Tuning a nanobody against a type IV pilus biogenesis protein

The starting design was a nanobody that lay against the strands of a type IV pilus biogenesis protein from Rhodobacterales, using both its CDR loops and its framework. All structures and effects described here came from computational prediction, and none was measured.

Target sequence: MSDTPATVARSATRPAQFSRRETILLGVFGSEEARQALIRLPDGRTARVTRGTRIGRDHVVSIDADRIALARNGRSRWIEIPGD

Starting nanobody: EVQLVESGGGLVQPGGSLRLSCAASGFTFSIYFMAWYRQAPGKGRELVAGIERDGSIVYADSVKGRFTISRDNAKNTLYLQMNSLRPEDTAVYYCAALSPSASYPRRYVMYWGQGTLVTVSS

Structure prediction before any mutation:
Amino acid sequence: MSDTPATVARSATRPAQFSRRETILLGVFGSEEARQALIRLPDGRTARVTRGTRIGRDHVVSIDADRIALARNGRSRWIEIPGD
Amino acid sequence: EVQLVESGGGLVQPGGSLRLSCAASGFTFSIYFMAWYRQAPGKGRELVAGIERDGSIVYADSVKGRFTISRDNAKNTLYLQMNSLRPEDTAVYYCAALSPSASYPRRYVMYWGQGTLVTVSS
């Protein structure tokens, strides 16, 4: 994973692929006290969520500046903004 | 083949303006979620602005009121007008496209451009 030189326009590369059931973190907004995340929901819609929001069988347990933690069945996982 | 080609980056003084363009091809532009992301040295990639197929727009708090995202579906082009630029806006800016729905085999695909550098001198 590396950035290309910034001054030269280039073709798109390295698509990231996600299953239909995956939650995709698109961005994080707000202050440390009231963060919101923009996500792609499993049904294909884009929505803003906060700590405590349910997403299917998951719920949002934490939102950092660049990642979100989801919990399901007592297990949690971090999800980052897609990247190369 | 999908292509996203950014242009418009450069060196600008604080308070200046730049307009970024992203020319897209290889997919049905009008139905994709389109976005600008940026990555400053030593930092993670962050969403700057996004625009959904229905025209709904989101902005990062740090750019709201200064930056304007727009799309021209007839030209398959995404724009970012950046006004009142600050040194903190210095970053590589990336055009990104996220497919509108899973197709067989039920996958979403996110494409990235190669980036265009914006430097705001302090």

Residues are numbered sequentially along each chain, not by an antibody scheme. CDR3 ran alongside a target strand, with binder Y108 and M110 pairing backbone to backbone with target F18 and A16. Binder F33, Y37, L47 and L98 gathered around target L26, while binder R106 sat near the like charge of target R20. Each mutant was built on the best design so far, the incumbent, and compared with it.

The mutation V109Y, in CDR3, left predicted binding essentially unchanged. Valine had rested on target P15, and tyrosine kept that contact while also reaching Q17. The added surface brought no evident benefit, so the starting design remained the incumbent.

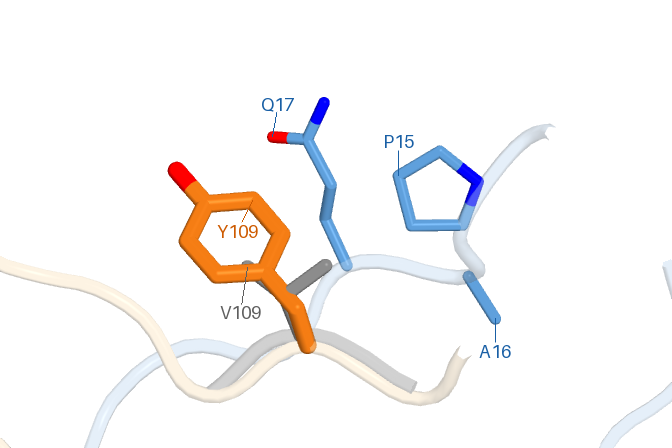
V109Y beside target P15, A16 and Q17, with the old side chain gray, the new one orange and target residues blue. In every panel, a dashed line is a polar contact in that particular model; the discussion ignores those that don't recur across predictions.

Together, F33V in CDR1 and E52Y in CDR2 were predicted to weaken binding greatly. Phenylalanine had covered target L26 and L38, whereas valine only grazed L26 and T46. Tyrosine lay against target L38 and T46 but lacked glutamate's hydrogen bond to T46, and the nanobody shifted. Either the thinner hydrophobic cover or the missing bond could have been responsible.

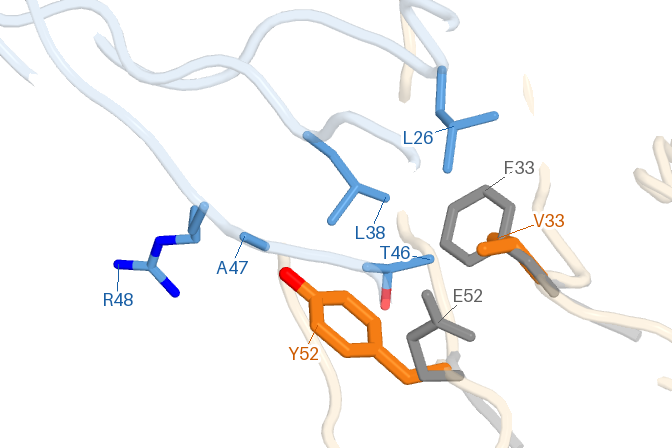
F33V and E52Y near target L26, L38 and T46, with the old binder superimposed on the new pose.

F33W, in CDR1, gave a better predicted binder. Tryptophan stayed on target L26 and gave up L38, so the contacts alone do not explain the gain, although its broader ring may have covered the leucine more fully. This mutant became the incumbent.

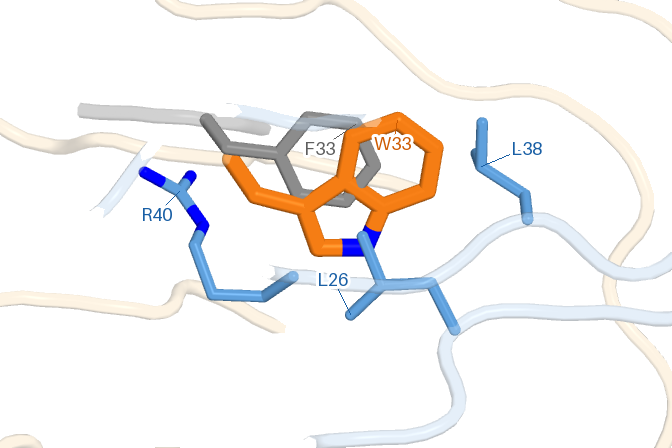
F33W beside target L26, L38 and R40.

The CDR3 pair P105R and R106D was computed to be highly unfavorable. Binder P105 had made no lasting contact, but R106 had leaned on target R20 and paired with its backbone. Aspartate might seem a natural partner for that arginine, yet the mutant could not be placed reliably on the target, leaving the cause uncertain.

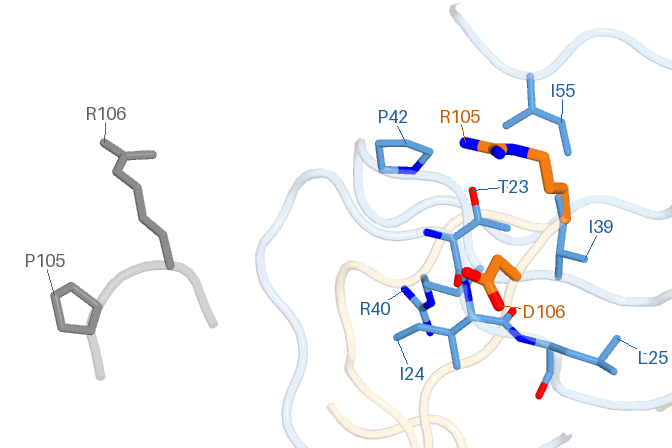
P105R and R106D, superimposed on the earlier design's pose, near target I24, R40 and P42.

For Y104N with Y108G, also in CDR3, the predicted effect was strongly positive. Binder Y104 had lacked a stable contact, whereas N104 hydrogen-bonded to target R20 through its backbone. G108 gave up tyrosine's packing against R20 but kept the pairing with target F18, which needs no side chain. Binder S99 now bonded to R20 as well, and binder L98 reached F18. Removing bulky rings may have let the loop close around the arginine, though neither mutation can be credited alone. Both joined W33 in the new incumbent.

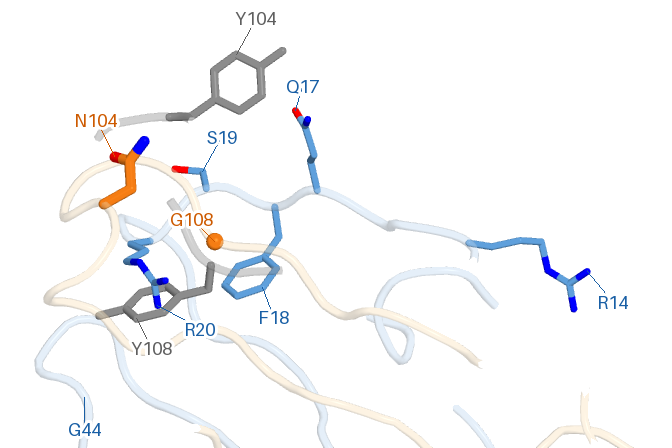
Y104N and Y108G among target Q17, F18, R20 and G44.

R107H, in the same loop, was expected to hurt binding. Arginine had hydrogen-bonded to target Q17 and, through its backbone, to R20. Histidine instead rested against target R20 and R21, and binder S99 lost its backbone bond to R20. The shorter side chain probably could not sustain the same polar network.

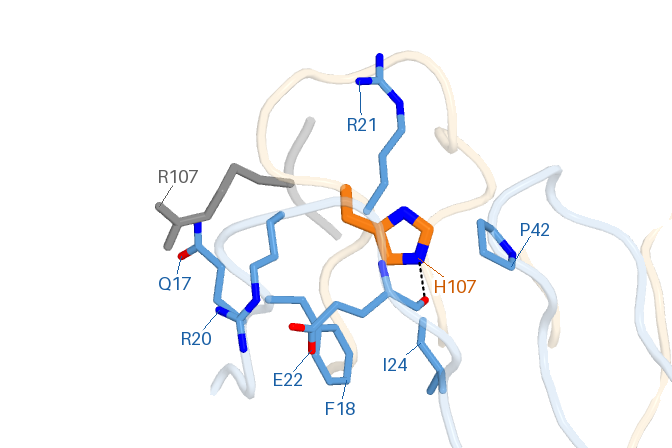
R107H near target Q17, R20 and R21.

Combining E52W in CDR2 with G108T in CDR3 produced a much poorer predicted binder. In the incumbent, E52 formed a salt bridge with target R40 and a hydrogen bond with T46. Tryptophan exchanged these for packing against target L26, L38 and T46. Threonine preserved the backbone pairing with target F18, but the pose moved and binder L98 left F18. The extra packing evidently did not offset the combined losses.

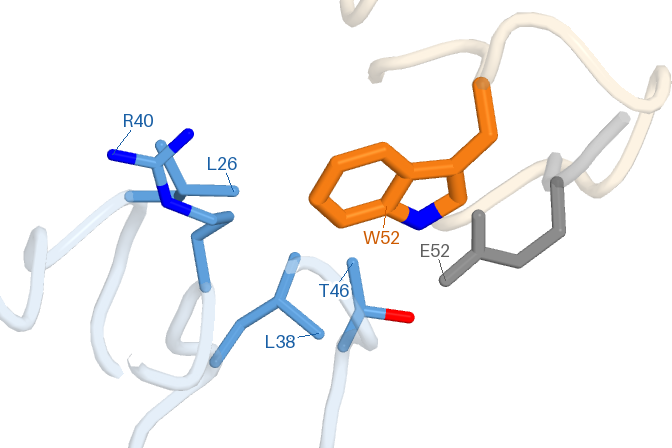
E52W among target L26, L38, R40 and T46.

On its own, G108V was predicted to weaken binding. Valine kept the backbone pairing with target F18 and pressed against R20, as the original tyrosine had. The nanobody shifted, separating binder L98 from F18 and breaking the bond between framework L4 and target T13. This suggested that the loop benefited from the space or flexibility that glycine provided.

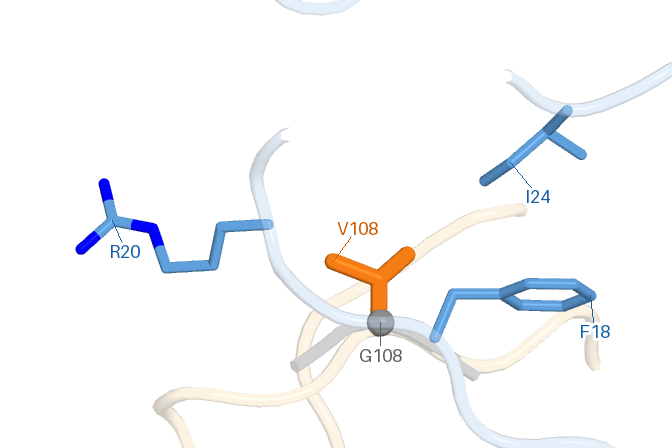
G108V beside target F18, R20 and I24.

At the end of CDR3, Y111Q had a strongly negative predicted effect. The tyrosine had lain against target T13 and P15, while glutamine found no lasting partner and the pose changed. Aromatic rings often stack well on proline, and a flexible amide was probably a poor substitute.

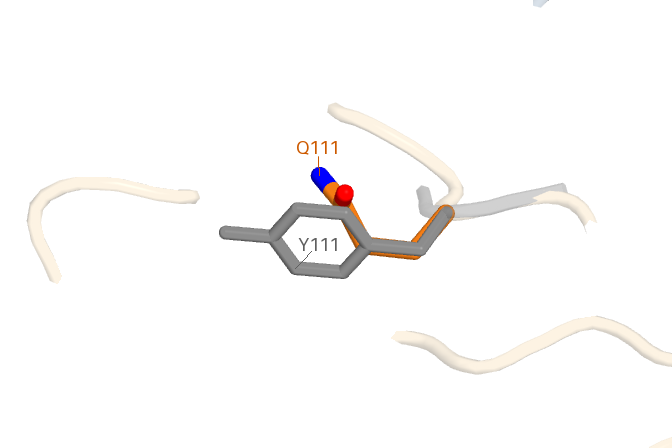
Y111Q, with the old binder superimposed on the new pose and no target residue near enough to draw.

R106Y, in CDR3, was expected to hurt binding severely. Arginine's backbone pairing with target R20 disappeared, and tyrosine held no contact in its place. Binder S99 and P100 also lost their hydrogen bonds to R20. Although R106 bonded through its backbone, its side chain seemed to matter for the shape of the loop.

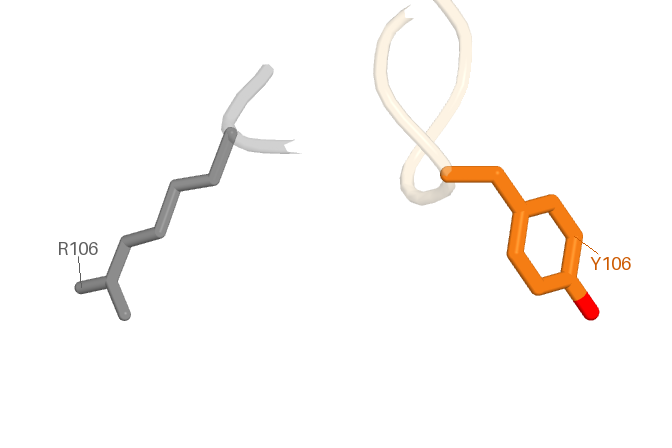
R106Y, with the old binder overlaid on the new pose and no target residue within drawing range.

The neighboring mutations R106E and R107Y were computed to be unfavorable. Glutamate lost the backbone pairing with target R20 and, despite its complementary charge, formed no salt bridge. Tyrosine traded arginine's bonds to target Q17 and R20 for a bond to the E22 backbone and packing against I24 and P42. In the shifted pose binder A102 also met P42, but the new arrangement apparently did not repay the loss of the old.

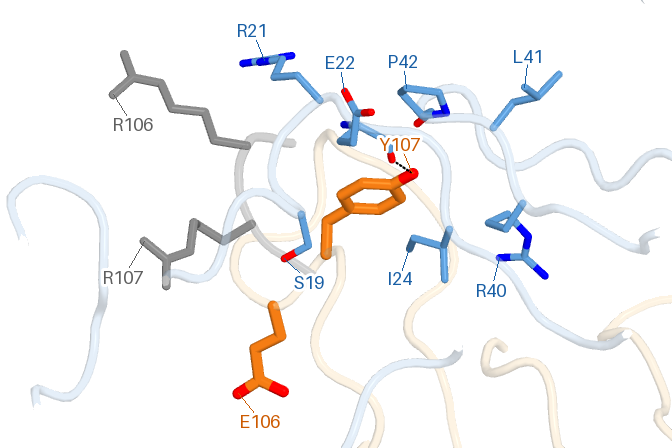
R106E and R107Y near target E22, I24 and P42, with the old binder superimposed on the new pose.

A mutant carrying R107S and Y111R, both in CDR3, was a far poorer predicted binder. Serine lost the bonds to target Q17 and R20, arginine lost the packing against target T13 and P15, and the nanobody moved. Neither new residue engaged the target consistently, in keeping with the sensitivity each position had shown alone.

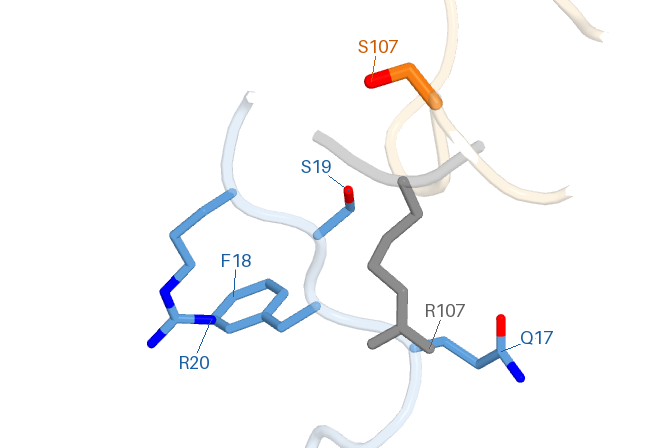
R107S near target Q17, F18 and R20.

The CDR3 mutation P100A was predicted to weaken binding sharply. Proline's backbone had hydrogen-bonded to target R20, whereas alanine merely brushed target R40 and G44 in an altered pose. Because proline restricts backbone rotation, it may have held this part of the loop facing R20.

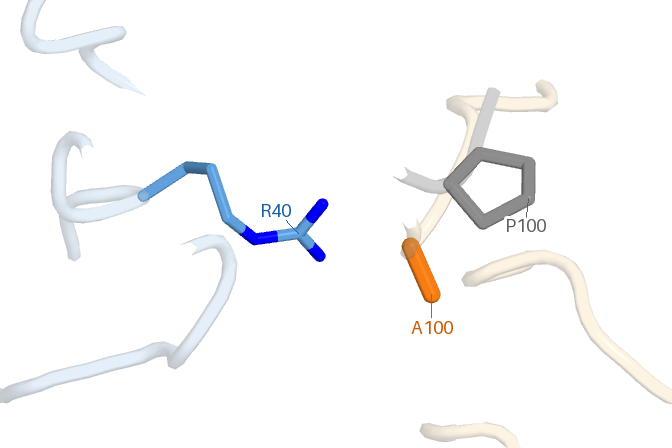
P100A near target R40, with the old binder overlaid on the new pose.

With E52Q in CDR2 and M110W in CDR3, the predicted effect was strongly negative. Glutamine kept the hydrogen bond to target T46 but, being neutral, lost the salt bridge to R40. Tryptophan retained methionine's contacts with target A16 and P82 and added I24 and L26, while binder L98 lost touch with target F18. The missing charge, crowding by the large ring, or both could account for the result.

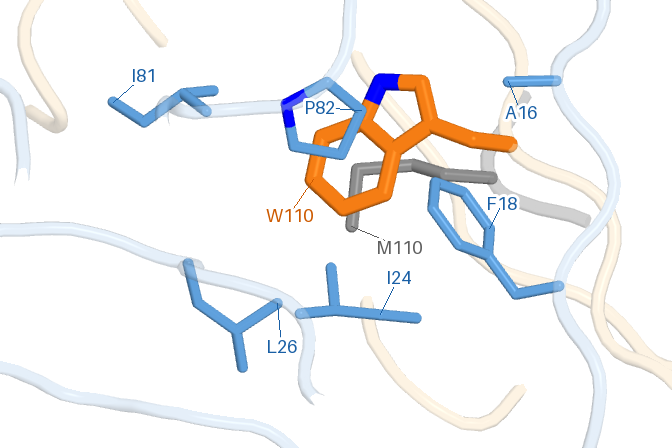
M110W among target A16, I24, L26 and P82.

Near the start of CDR3, L98Y and S99R were together computed to be very unfavorable. Tyrosine kept leucine's contacts with target I24 and R40, but not F18. Arginine made none of serine's hydrogen bonds to target R20, and binder P100 and S101 also let go of that residue. A long, positive side chain plausibly fitted badly beside a target arginine, although its effect was not isolated.

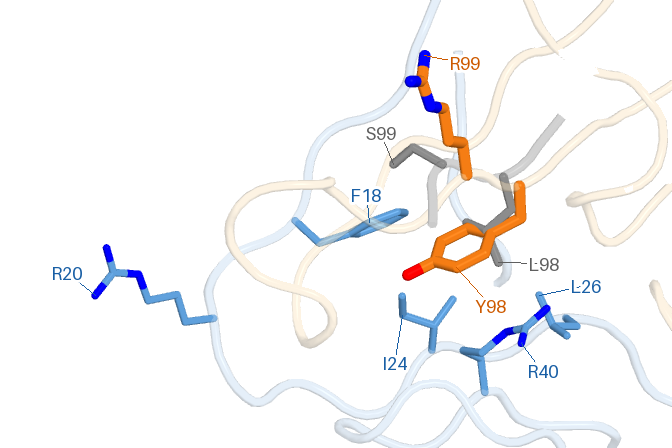
L98Y and S99R near target F18, R20, I24 and R40.

S101V with G108A, both in CDR3, was expected to hurt binding. Serine had rested on target R20, but valine lay against target G44. Alanine lost the backbone pairing with target F18 and only skimmed I24. The pose shifted, and the salt bridge from binder E52 to target R40 broke. Even these small additions of bulk seemed enough to rearrange the loop, and the incumbent stood.

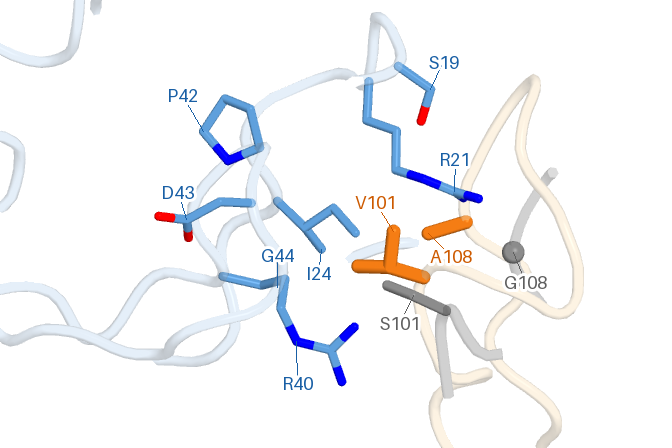
S101V and G108A near target I24, R40 and G44.

The best design overall therefore carried F33W, Y104N and Y108G. It was a far better predicted binder than the starting nanobody, and its interface was modelled with confidence.

Final nanobody: EVQLVESGGGLVQPGGSLRLSCAASGFTFSIYWMAWYRQAPGKGRELVAGIERDGSIVYADSVKGRFTISRDNAKNTLYLQMNSLRPEDTAVYYCAALSPSASNPRRGVMYWGQGTLVTVSS

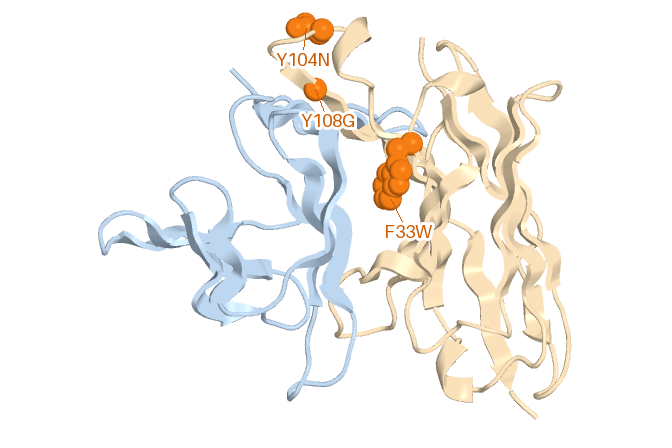
The final complex, with the target pale blue, the binder pale orange and the side chains changed by F33W, Y104N and Y108G as orange spheres.

Against this target, the predictions favored a CDR3 that paired with the strand at target A16 and F18 and surrounded target R20 with hydrogen bonds, mostly from the backbone. That arrangement fared best with serines at binder positions 99 and 101, proline at 100, asparagine at 104, arginines at 106 and 107, and glycine at 108. Around it, they favored a large aromatic at binder position 33 over target L26, and another at 111 over target P15. The best design also kept acidic E52 facing target R40 and T46, hydrophobic L98 and M110, and framework Y37 and L47 along target L26 to F29, though none of these was varied alone.

The predictions argued against adding a side chain at binder position 108, or replacing P100, R106, R107 or Y111. Mutants that removed the charge at 52, made 106 acidic or put large rings at 98 or 110 also fared poorly, always alongside another mutation. Extra packing was generally not expected to help when it came at the cost of the existing polar contacts or the fit of CDR3.